# A nanobody against hemerythrin, mutation by mutation

An exposed leucine, ringed by charged and polar side chains, marked the middle of a helical site on the target, hemerythrin from Themiste dyscrita. The binder was a nanobody. All structures and effects on binding described here came from computational prediction, not laboratory measurement.

Target sequence: GFPIPDPYCWDISFRTFYTIVDDEHKTLFNGILLLSQADNADHLNELRRCTGKHFLNEQQLMQASQYAGYAEHKKAHDDFIHKLDTWDGDVTYAKNWLVNHIKTIDFKYRGKI

Starting nanobody: EVQLVESGGGLVQPGRSLTLSCAASGFTLSNAFMGWYRQAPGKQRELVAAIDSVGTDYADSVKGRFTISRDNAKNSIYLQMNSLRPEDTALYYCAALRYITSSVYWGQGTQVTVSS

A model of the two together, with the target as the first chain:
């Protein structure tokens, strides 16, 4: 796996070079950080909202470009959405998921969407 | 079957107002991230406003002028567009991402033209 930043924060190593996507990733890092500091309904709902916005925007870009990896990418999104829907307090899962998702799955679409 | 049907577009003069409506069927809005997107000719589609059960979000270019709202009883979202400018001219789409999965749904769009 990839190293988890400490403090948990977006840095330039996560850059996809799509400004909208990179900005949304920053909000996901912040949402997970807040949830790690206090696991409550307000923080979880804010993370869900940021996730929904980001997945909709990112999937729109993939669909508009007819990105060949869309189905596989969406499955990874389904897994995270499901985890938030059935939230059990596993912040470590969320931290690892975001880091690995960006650096393995998101990076595949650079230059293609 | 999931459907999103937009209405309320039209030709208006700069400075005027329009209200767009999006009626959803096949799912309940309370479990979805809903948004209005717009696409001008030759441009990428962009998120204009978004709403879910806990909050809203707006593009900087429309903040203070546009308001998204939701009516759960009618299973519909709305976009109140005030102080319209020529650069708001676009095809406006209703979009949804359901929180059970990351499935994305789009309406067919409604045209808004702001012209003197």
């Amino acid at each position: 796996g990839f190293p988890i930043p400490d403090p948990y924060c977006w840095d330039i190593s996560f850059r996809t070079f799509y400004t909208i996507v990179d900005d949304e990733h920053k909000t996901l890092f912040n949402g997970i950080l807040l949830l790690s500091q206090a696991d409550n309904a307000d923080h979880l709902n804010e993370l869900r909202r940021c996730t929904g916005k980001h997945f909709l925007n990112e999937q729109q870009l993939m669909q508009a470009s007819q990105y060949a990896g869309y189905a596989e990418h969406k499955k990874a999104h389904d897994d995270f959405i499901h985890k938030l829907d059935t939230w059990d307090g596993d912040v470590t899962y969320a931290k690892n998921w975001l880091v690995n998702h960006i650096k393995t799955i998101d990076f595949k679409y650079r230059g293609k969407i | 079957e999931v459907q999103l049907v937009e209405s309320g577009g039209g030709l208006v003069q700069p400075g005027r107002s329009l209200t767009l409506s999006c009626a959803a069927s096949g799912f309940t809005l309370s479990n979805a991230f809903m948004g209005w997107y717009r696409q001008a000719p030759g441009k990428q589609r962009e998120l204009v406003a978004a709403i879910d059960s806990v909050g809203t979000d707006y593009a900087d270019s429309v903040k203070g002028r546009f308001t998204i709202s939701r009516d759960n009883a009618k299973n519909s979202i709305y976009l109140q567009m005030n102080s319209l400018r020529p650069e708001d001219t676009a095809l406006y789409y209703c979009a949804a991402l359901r929180y059970i999965t990351s499935s994305v749904y789009w309406g067919q769009g409604t045209q808004v033209t702001v012209s003197s």

Numbering runs sequentially along each chain and follows no antibody scheme. The central leucine, target L56, initially met binder F33 in CDR1, Y37 in the framework, and A95, L97 and V104 in CDR3. CDR2 faced target N45, R49 and K53, while CDR3 reached toward target D78. Each round began from the working design, the best one up to that point.

Round 1. F33→V shortened a side chain that lay against target R49, G52, K53 and L56. Modeling suggested that the binder lost much of its affinity. Valine still touched G52 and L56 but no longer reached R49 or K53. It was probably too short to cover their nonpolar stems, and a new salt bridge from binder D57 to R49 did not compensate.

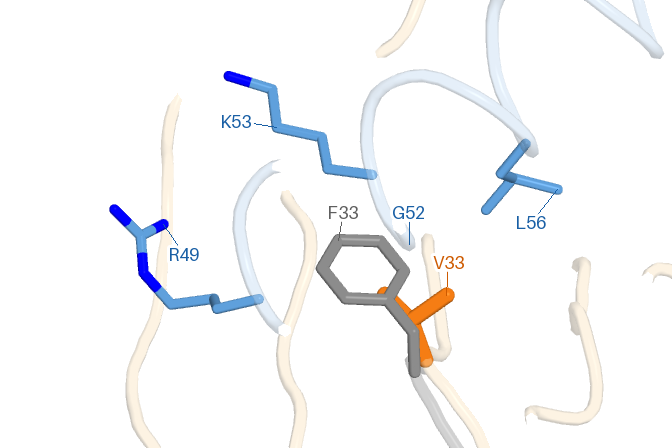
F33→V beside target R49, G52, K53 and L56, with the old side chain gray, the new one orange and target residues blue. The close-ups each come from a single predicted structure, whose polar contacts are dashed; the description keeps to bonds found in a majority of the models.

Round 2. F33→H offered a different ring to the same stretch of target, from R49 to L56. Judged against the working design, it gave far weaker predicted binding. The binder could not be placed reliably, so there were no new contacts to interpret. Histidine is smaller and more polar than phenylalanine, and burying it here may have been costly.

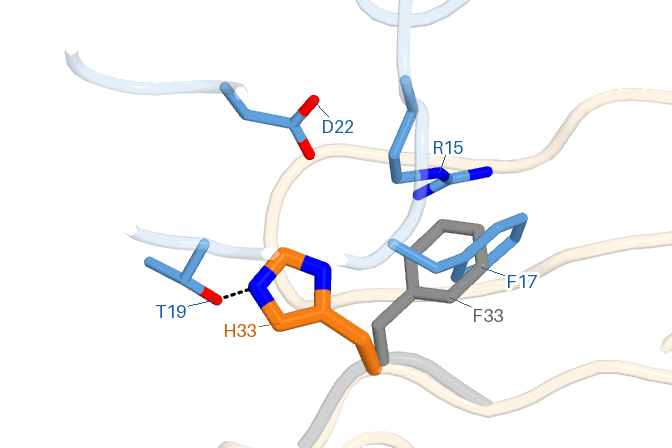
F33→H with target R15, F17, T19 and D22, the earlier binder overlaid on the new pose.

Round 3. F33→T + D52→W + G55→Q + D57→Y replaced that ring along with part of CDR2, where D52 rested on target R49, G55 grazed it, and D57 formed a salt bridge with target K53. Incorporating the set was predicted to reduce affinity sharply. No dependable pose emerged. Shortening residue 33 and removing acids from a basic patch were both plausible causes.

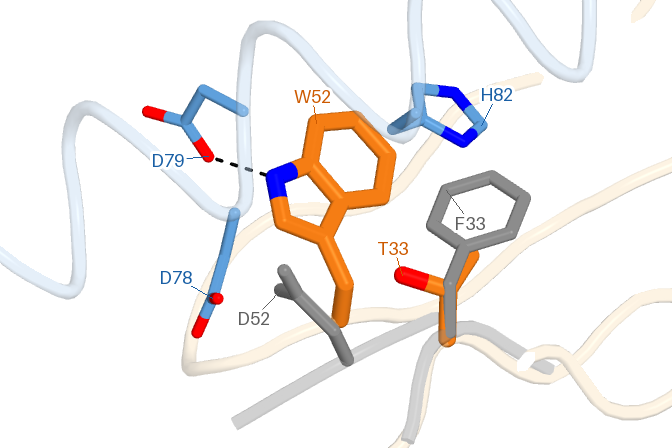
F33→T + D52→W with target D78, D79 and H82, the earlier binder overlaid on the new pose.

Round 4. S102→A removed a CDR3 hydroxyl that hydrogen-bonded to target Q59, D78 and the backbone of K74. In the model the binder gained affinity, and this became the working design. Alanine kept the main-chain hydrogen bonds to Q59 and D78 and still sat against target H77. The backbone thus seemed to do the essential work, while the hydroxyl's bonds may not have repaid the cost of shedding water.

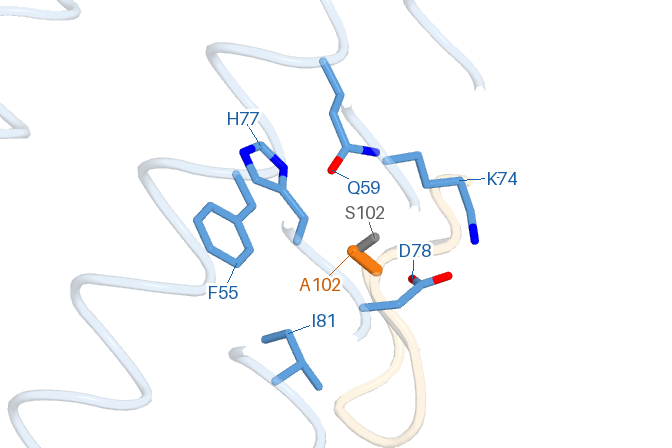
S102→A among target F55, Q59, K74, H77, D78 and I81.

Round 5. L29→I + V54→S + T101→S + A102→S put the serine back beside target H77 and D78. L29 had no steady target contact, V54 touched target N45, and T101 skimmed target D78 and I81. Relative to the working design, predicted binding improved, and the whole set was carried forward. S102 regained side-chain bonds to D78 and the K74 backbone, though not to Q59, and the other positions kept their previous contacts. The contacts did not explain the gain, especially since removing this hydroxyl had just helped.

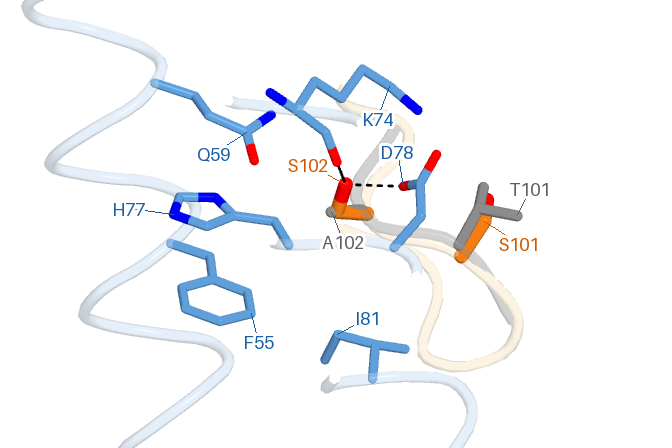
A102→S + T101→S among target F55, Q59, K74, H77, D78 and I81.

Round 6. A95→L + Y99→D + S101→Y + S102→Y reworked CDR3. A95 had brushed target L56, Y99 lay on target R48, S101 skimmed target D78 and I81, and S102 held its hydrogen bonds beside target H77. These mutations were expected to reduce affinity greatly, and the binder's position became uncertain. Tyrosine may have been too bulky for the close backbone approach at 102, although no single mutation could be blamed.

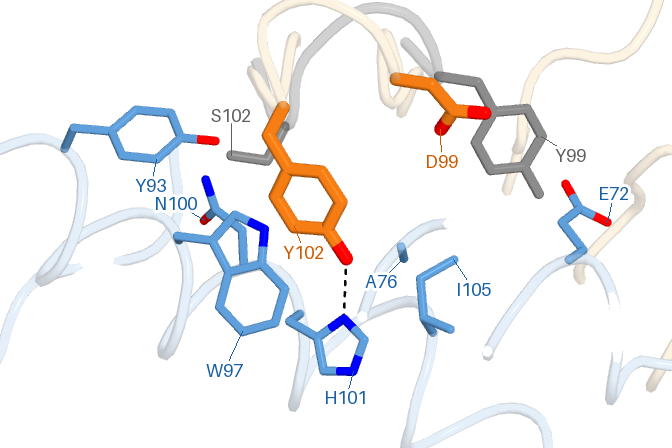
S102→Y + Y99→D with target E72, A76, Y93, W97, N100, H101 and I105, the earlier binder overlaid on the new pose.

Round 7. F33→L + S54→Y + G55→Q + Y99→F altered the ring over target G52 and the residues beside target N45, R49 and R48, respectively. Modeling indicated a large loss of affinity. L33 touched G52 and K53 but missed R49 and L56. Y54 and F99 kept their partners, and Q55 leaned on R49 and hydrogen-bonded to target E46. However, binder D52 lost contact with R49, and binder Y37 lost its bond to target N57. The bulkier CDR2 may have shifted the fit.

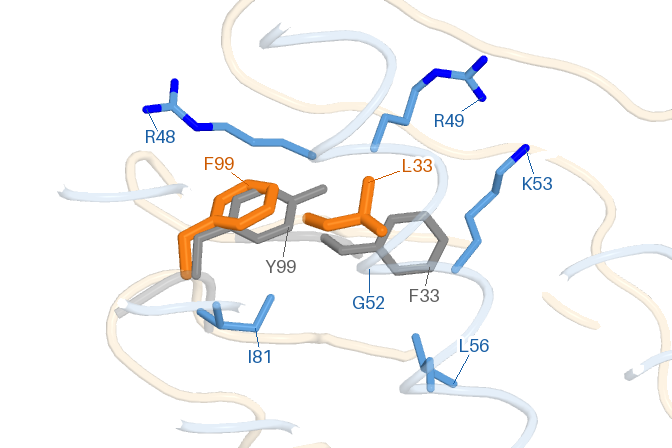
F33→L + Y99→F beside target R48, R49, G52, K53, L56 and I81.

Round 8. N31→Q + D52→E + G55→K + L97→V involved every CDR. N31 had grazed target R48, D52 and G55 lay by target R49, and L97 pressed against target F55 and L56. Compared with the working design, computed binding was greatly diminished, with no trustworthy pose. A lysine near R49 could have been repelled, and valine could have left the hydrophobic patch underfilled.

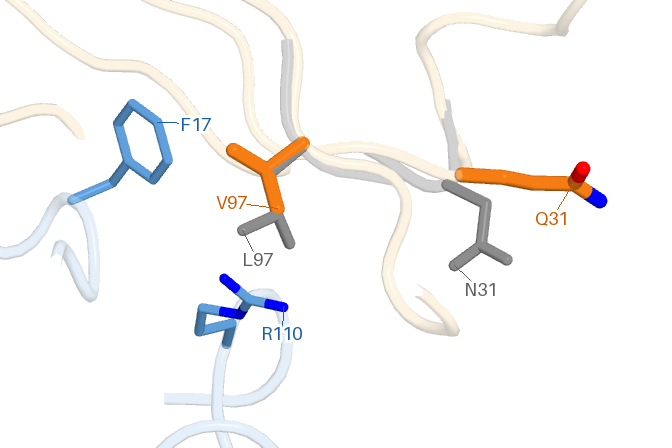
L97→V + N31→Q with target F17 and R110, the earlier binder overlaid on the new pose.

Round 9. F33→L + L97→F + S103→D + V104→T changed residues around target L56, which F33, L97 and V104 all touched, plus S103, which only just reached target K74. Incorporating them was predicted to boost affinity, and the result became the working design. L33 gave up L56 but held target R49, G52 and K53, while F97 spread across target G52, F55, L56 and I81. T104 stayed on L56. Salt bridges formed from D103 to K74 and from binder D52 to R49, although framework hydrogen bonds to target N57 and Q63 disappeared. Better charge pairing was a plausible contributor, but it was not tested alone.

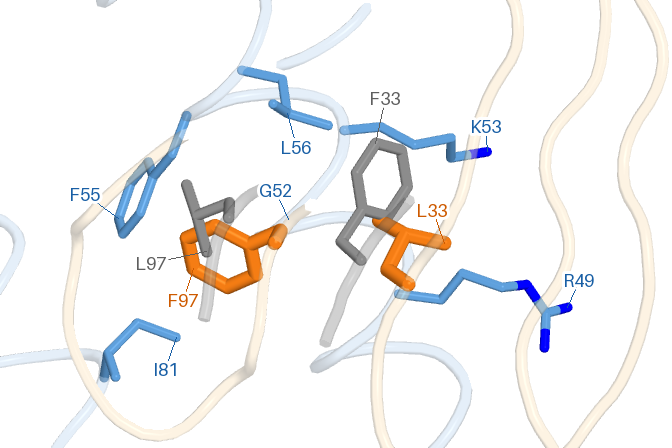
F33→L + L97→F beside target R49, G52, K53, F55, L56 and I81.

Round 10. L33→F + F97→L + I100→S + S101→T reversed the exchange around target G52 and altered residues that lightly touched target I81. Modeling suggested that the binder retained about the same affinity, so the working design stood. F33 regained target L56, L97 reached everything F97 had, and S100 and T101 stayed peripheral. Either arrangement of leucine and phenylalanine apparently covered the patch.

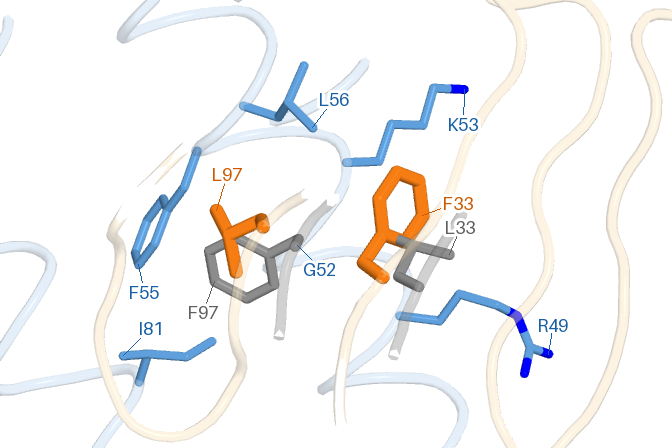
F97→L + L33→F beside target R49, G52, K53, F55, L56 and I81.

Round 11. T28→S + F97→L + I100→S + S101→T repeated the CDR3 mutations near target F55 and I81 while leaving L33 in place. T28 had no lasting target contact. Judged against the working design, predicted binding was essentially unchanged, and the set was not kept. L97 again touched target G52, F55, L56 and I81, suggesting that the binder could manage without a ring at either 33 or 97.

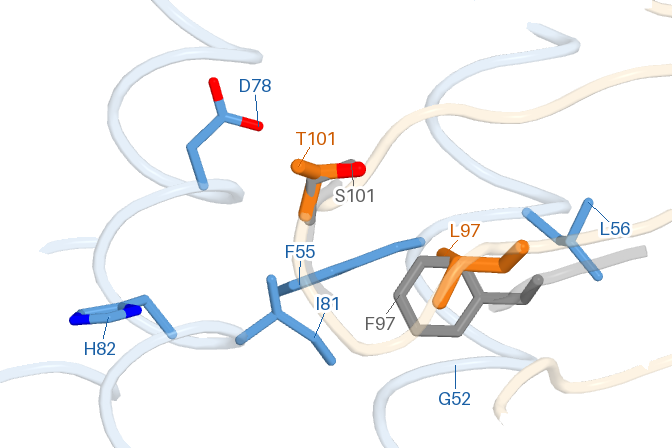
F97→L + S101→T beside target G52, F55, L56, D78, I81 and H82.

Round 12. N31→S + L33→F + S53→P + S101→T changed one close contact, that of L33 with target R49, G52 and K53. N31 and S53 had no steady partners, and S101 sat at the rim. The combination was predicted to reduce affinity slightly. F33 touched only target K53 and L56, and binder S54 lost its hold on target N45 and R49. Rings at both 33 and 97 may have crowded each other, or proline may have bent CDR2.

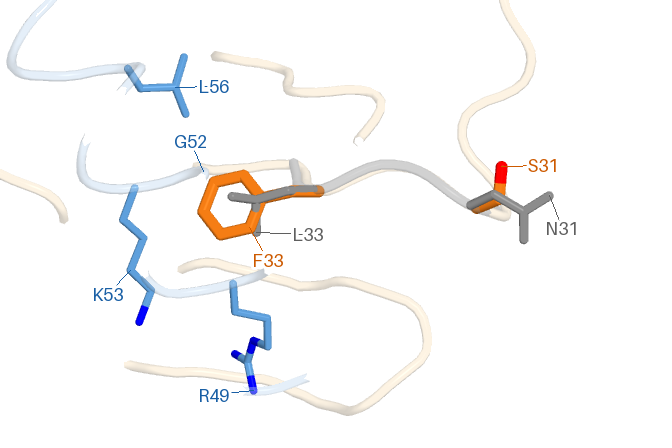
L33→F + N31→S beside target R49, G52, K53 and L56.

Round 13. F97→L + I100→S + S101→T + T104→S combined the familiar mutations near target I81 with trimming a threonine that rested on target L56. The modelled binder kept roughly its affinity, and the working design stayed. L97 preserved the contacts of F97, while S104 left L56 and hydrogen-bonded to target Q59. The polar contact perhaps offset the lost packing.

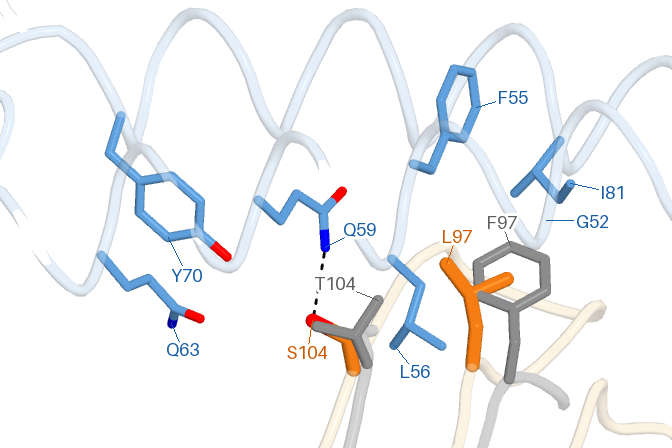
F97→L + T104→S beside target G52, F55, L56, Q59, Q63, Y70 and I81.

Round 14. T28→S + F97→L + I100→S + T104→P repeated part of round 11 and substituted proline for the threonine on target L56. Against the working design, predicted binding was far weaker. P104 and L97 made only glancing contacts, binder A95 came away from L56, and binder S102 lost its bonds to target K74. Because the other mutations had been tolerated, proline was the likeliest cause, probably by distorting the base of CDR3.

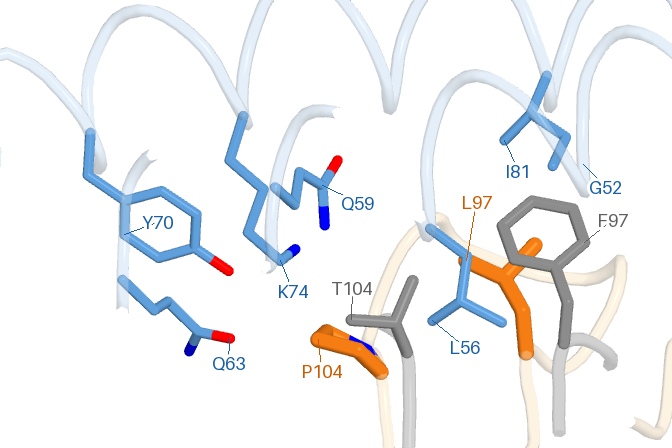
F97→L + T104→P beside target G52, L56, Q59, Q63, Y70, K74 and I81.

Round 15. L33→F + S53→T + S101→T + S102→A enlarged the residue over target G52, changed serines with little or no target contact, and removed the hydroxyl bonded to target K74 and D78. Incorporating them was expected to cut affinity severely. No reliable pose was available to explain why. Alanine at 102 had helped in round 4, so either its effect depended on its surroundings or other changes, such as pairing F33 with F97, were responsible.

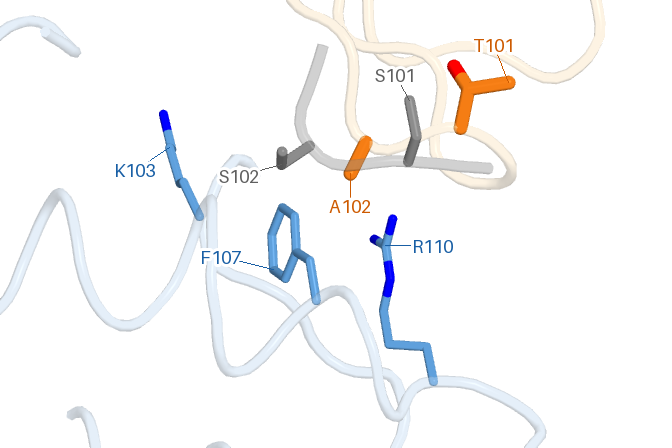
S102→A + S101→T with target K103, F107 and R110, the earlier binder overlaid on the new pose.

Round 16. A96→M + Y99→H + S102→H + T104→I again reshaped CDR3. A96 had grazed target L56, T104 rested on it, Y99 lay along target R48 and R49, and S102 nestled against target H77 and D78. Modeling pointed to a large loss of affinity and gave no credible placement. As in round 6, a bulky residue at 102 came with the loss of Y99, and either could have contributed.

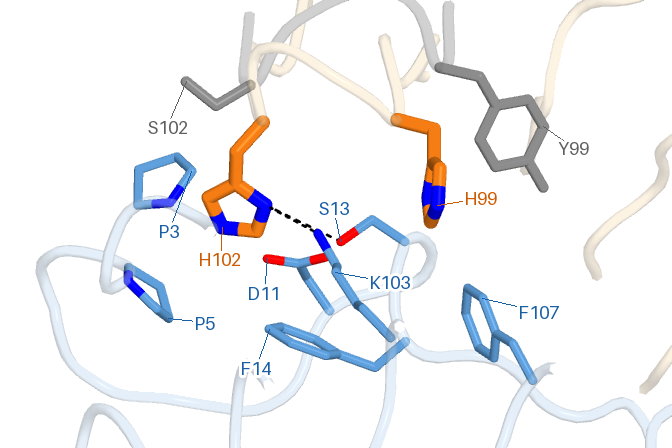
S102→H + Y99→H with target P3, P5, D11, S13, F14, K103 and F107, the earlier binder overlaid on the new pose.

The best design overall came from round 9 and differed from the start by L29→I + F33→L + V54→S + L97→F + T101→S + S103→D + V104→T. Its predicted binding was far better than the starting nanobody's, and its interface was modelled with confidence.

Final nanobody: EVQLVESGGGLVQPGRSLTLSCAASGFTISNALMGWYRQAPGKQRELVAAIDSSGTDYADSVKGRFTISRDNAKNSIYLQMNSLRPEDTALYYCAAFRYISSDTYWGQGTQVTVSS

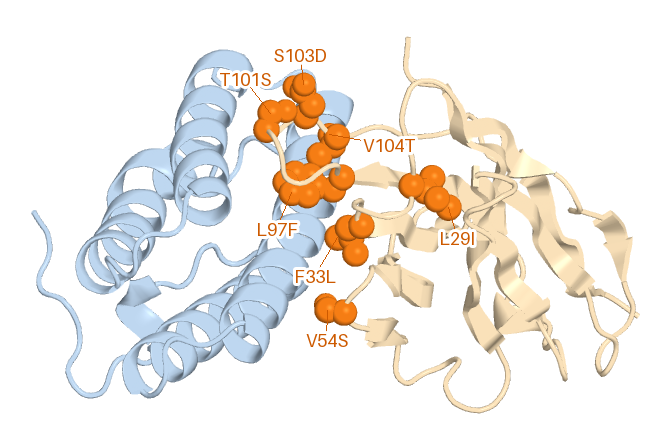
The final complex, with the target pale blue, the binder pale orange and side chains that differ from the start as orange spheres.

The predictions favored hydrophobic cover over target G52, F55 and L56, supplied by leucine or phenylalanine at binder positions 33 and 97 and flanked by framework Y37 and W106. Around that core, the best design set acids against the target's bases, with D52 and D57 facing R49 and K53, and D103 facing K74. It also laid binder Y99 along target R48. Position 102 suited a small residue whose backbone could bond to target Q59 and D78, meaning serine or, in one setting, alanine. Position 104 accommodated valine, threonine or serine, and 100 and 101 tolerated small polar replacements.

The clearest things to avoid were valine and histidine at 33, each tested alone. Combined mutations also argued, less directly, against bulky rings at 102, proline at 104, phenylalanine at both 33 and 97, and stripping the acids from CDR2.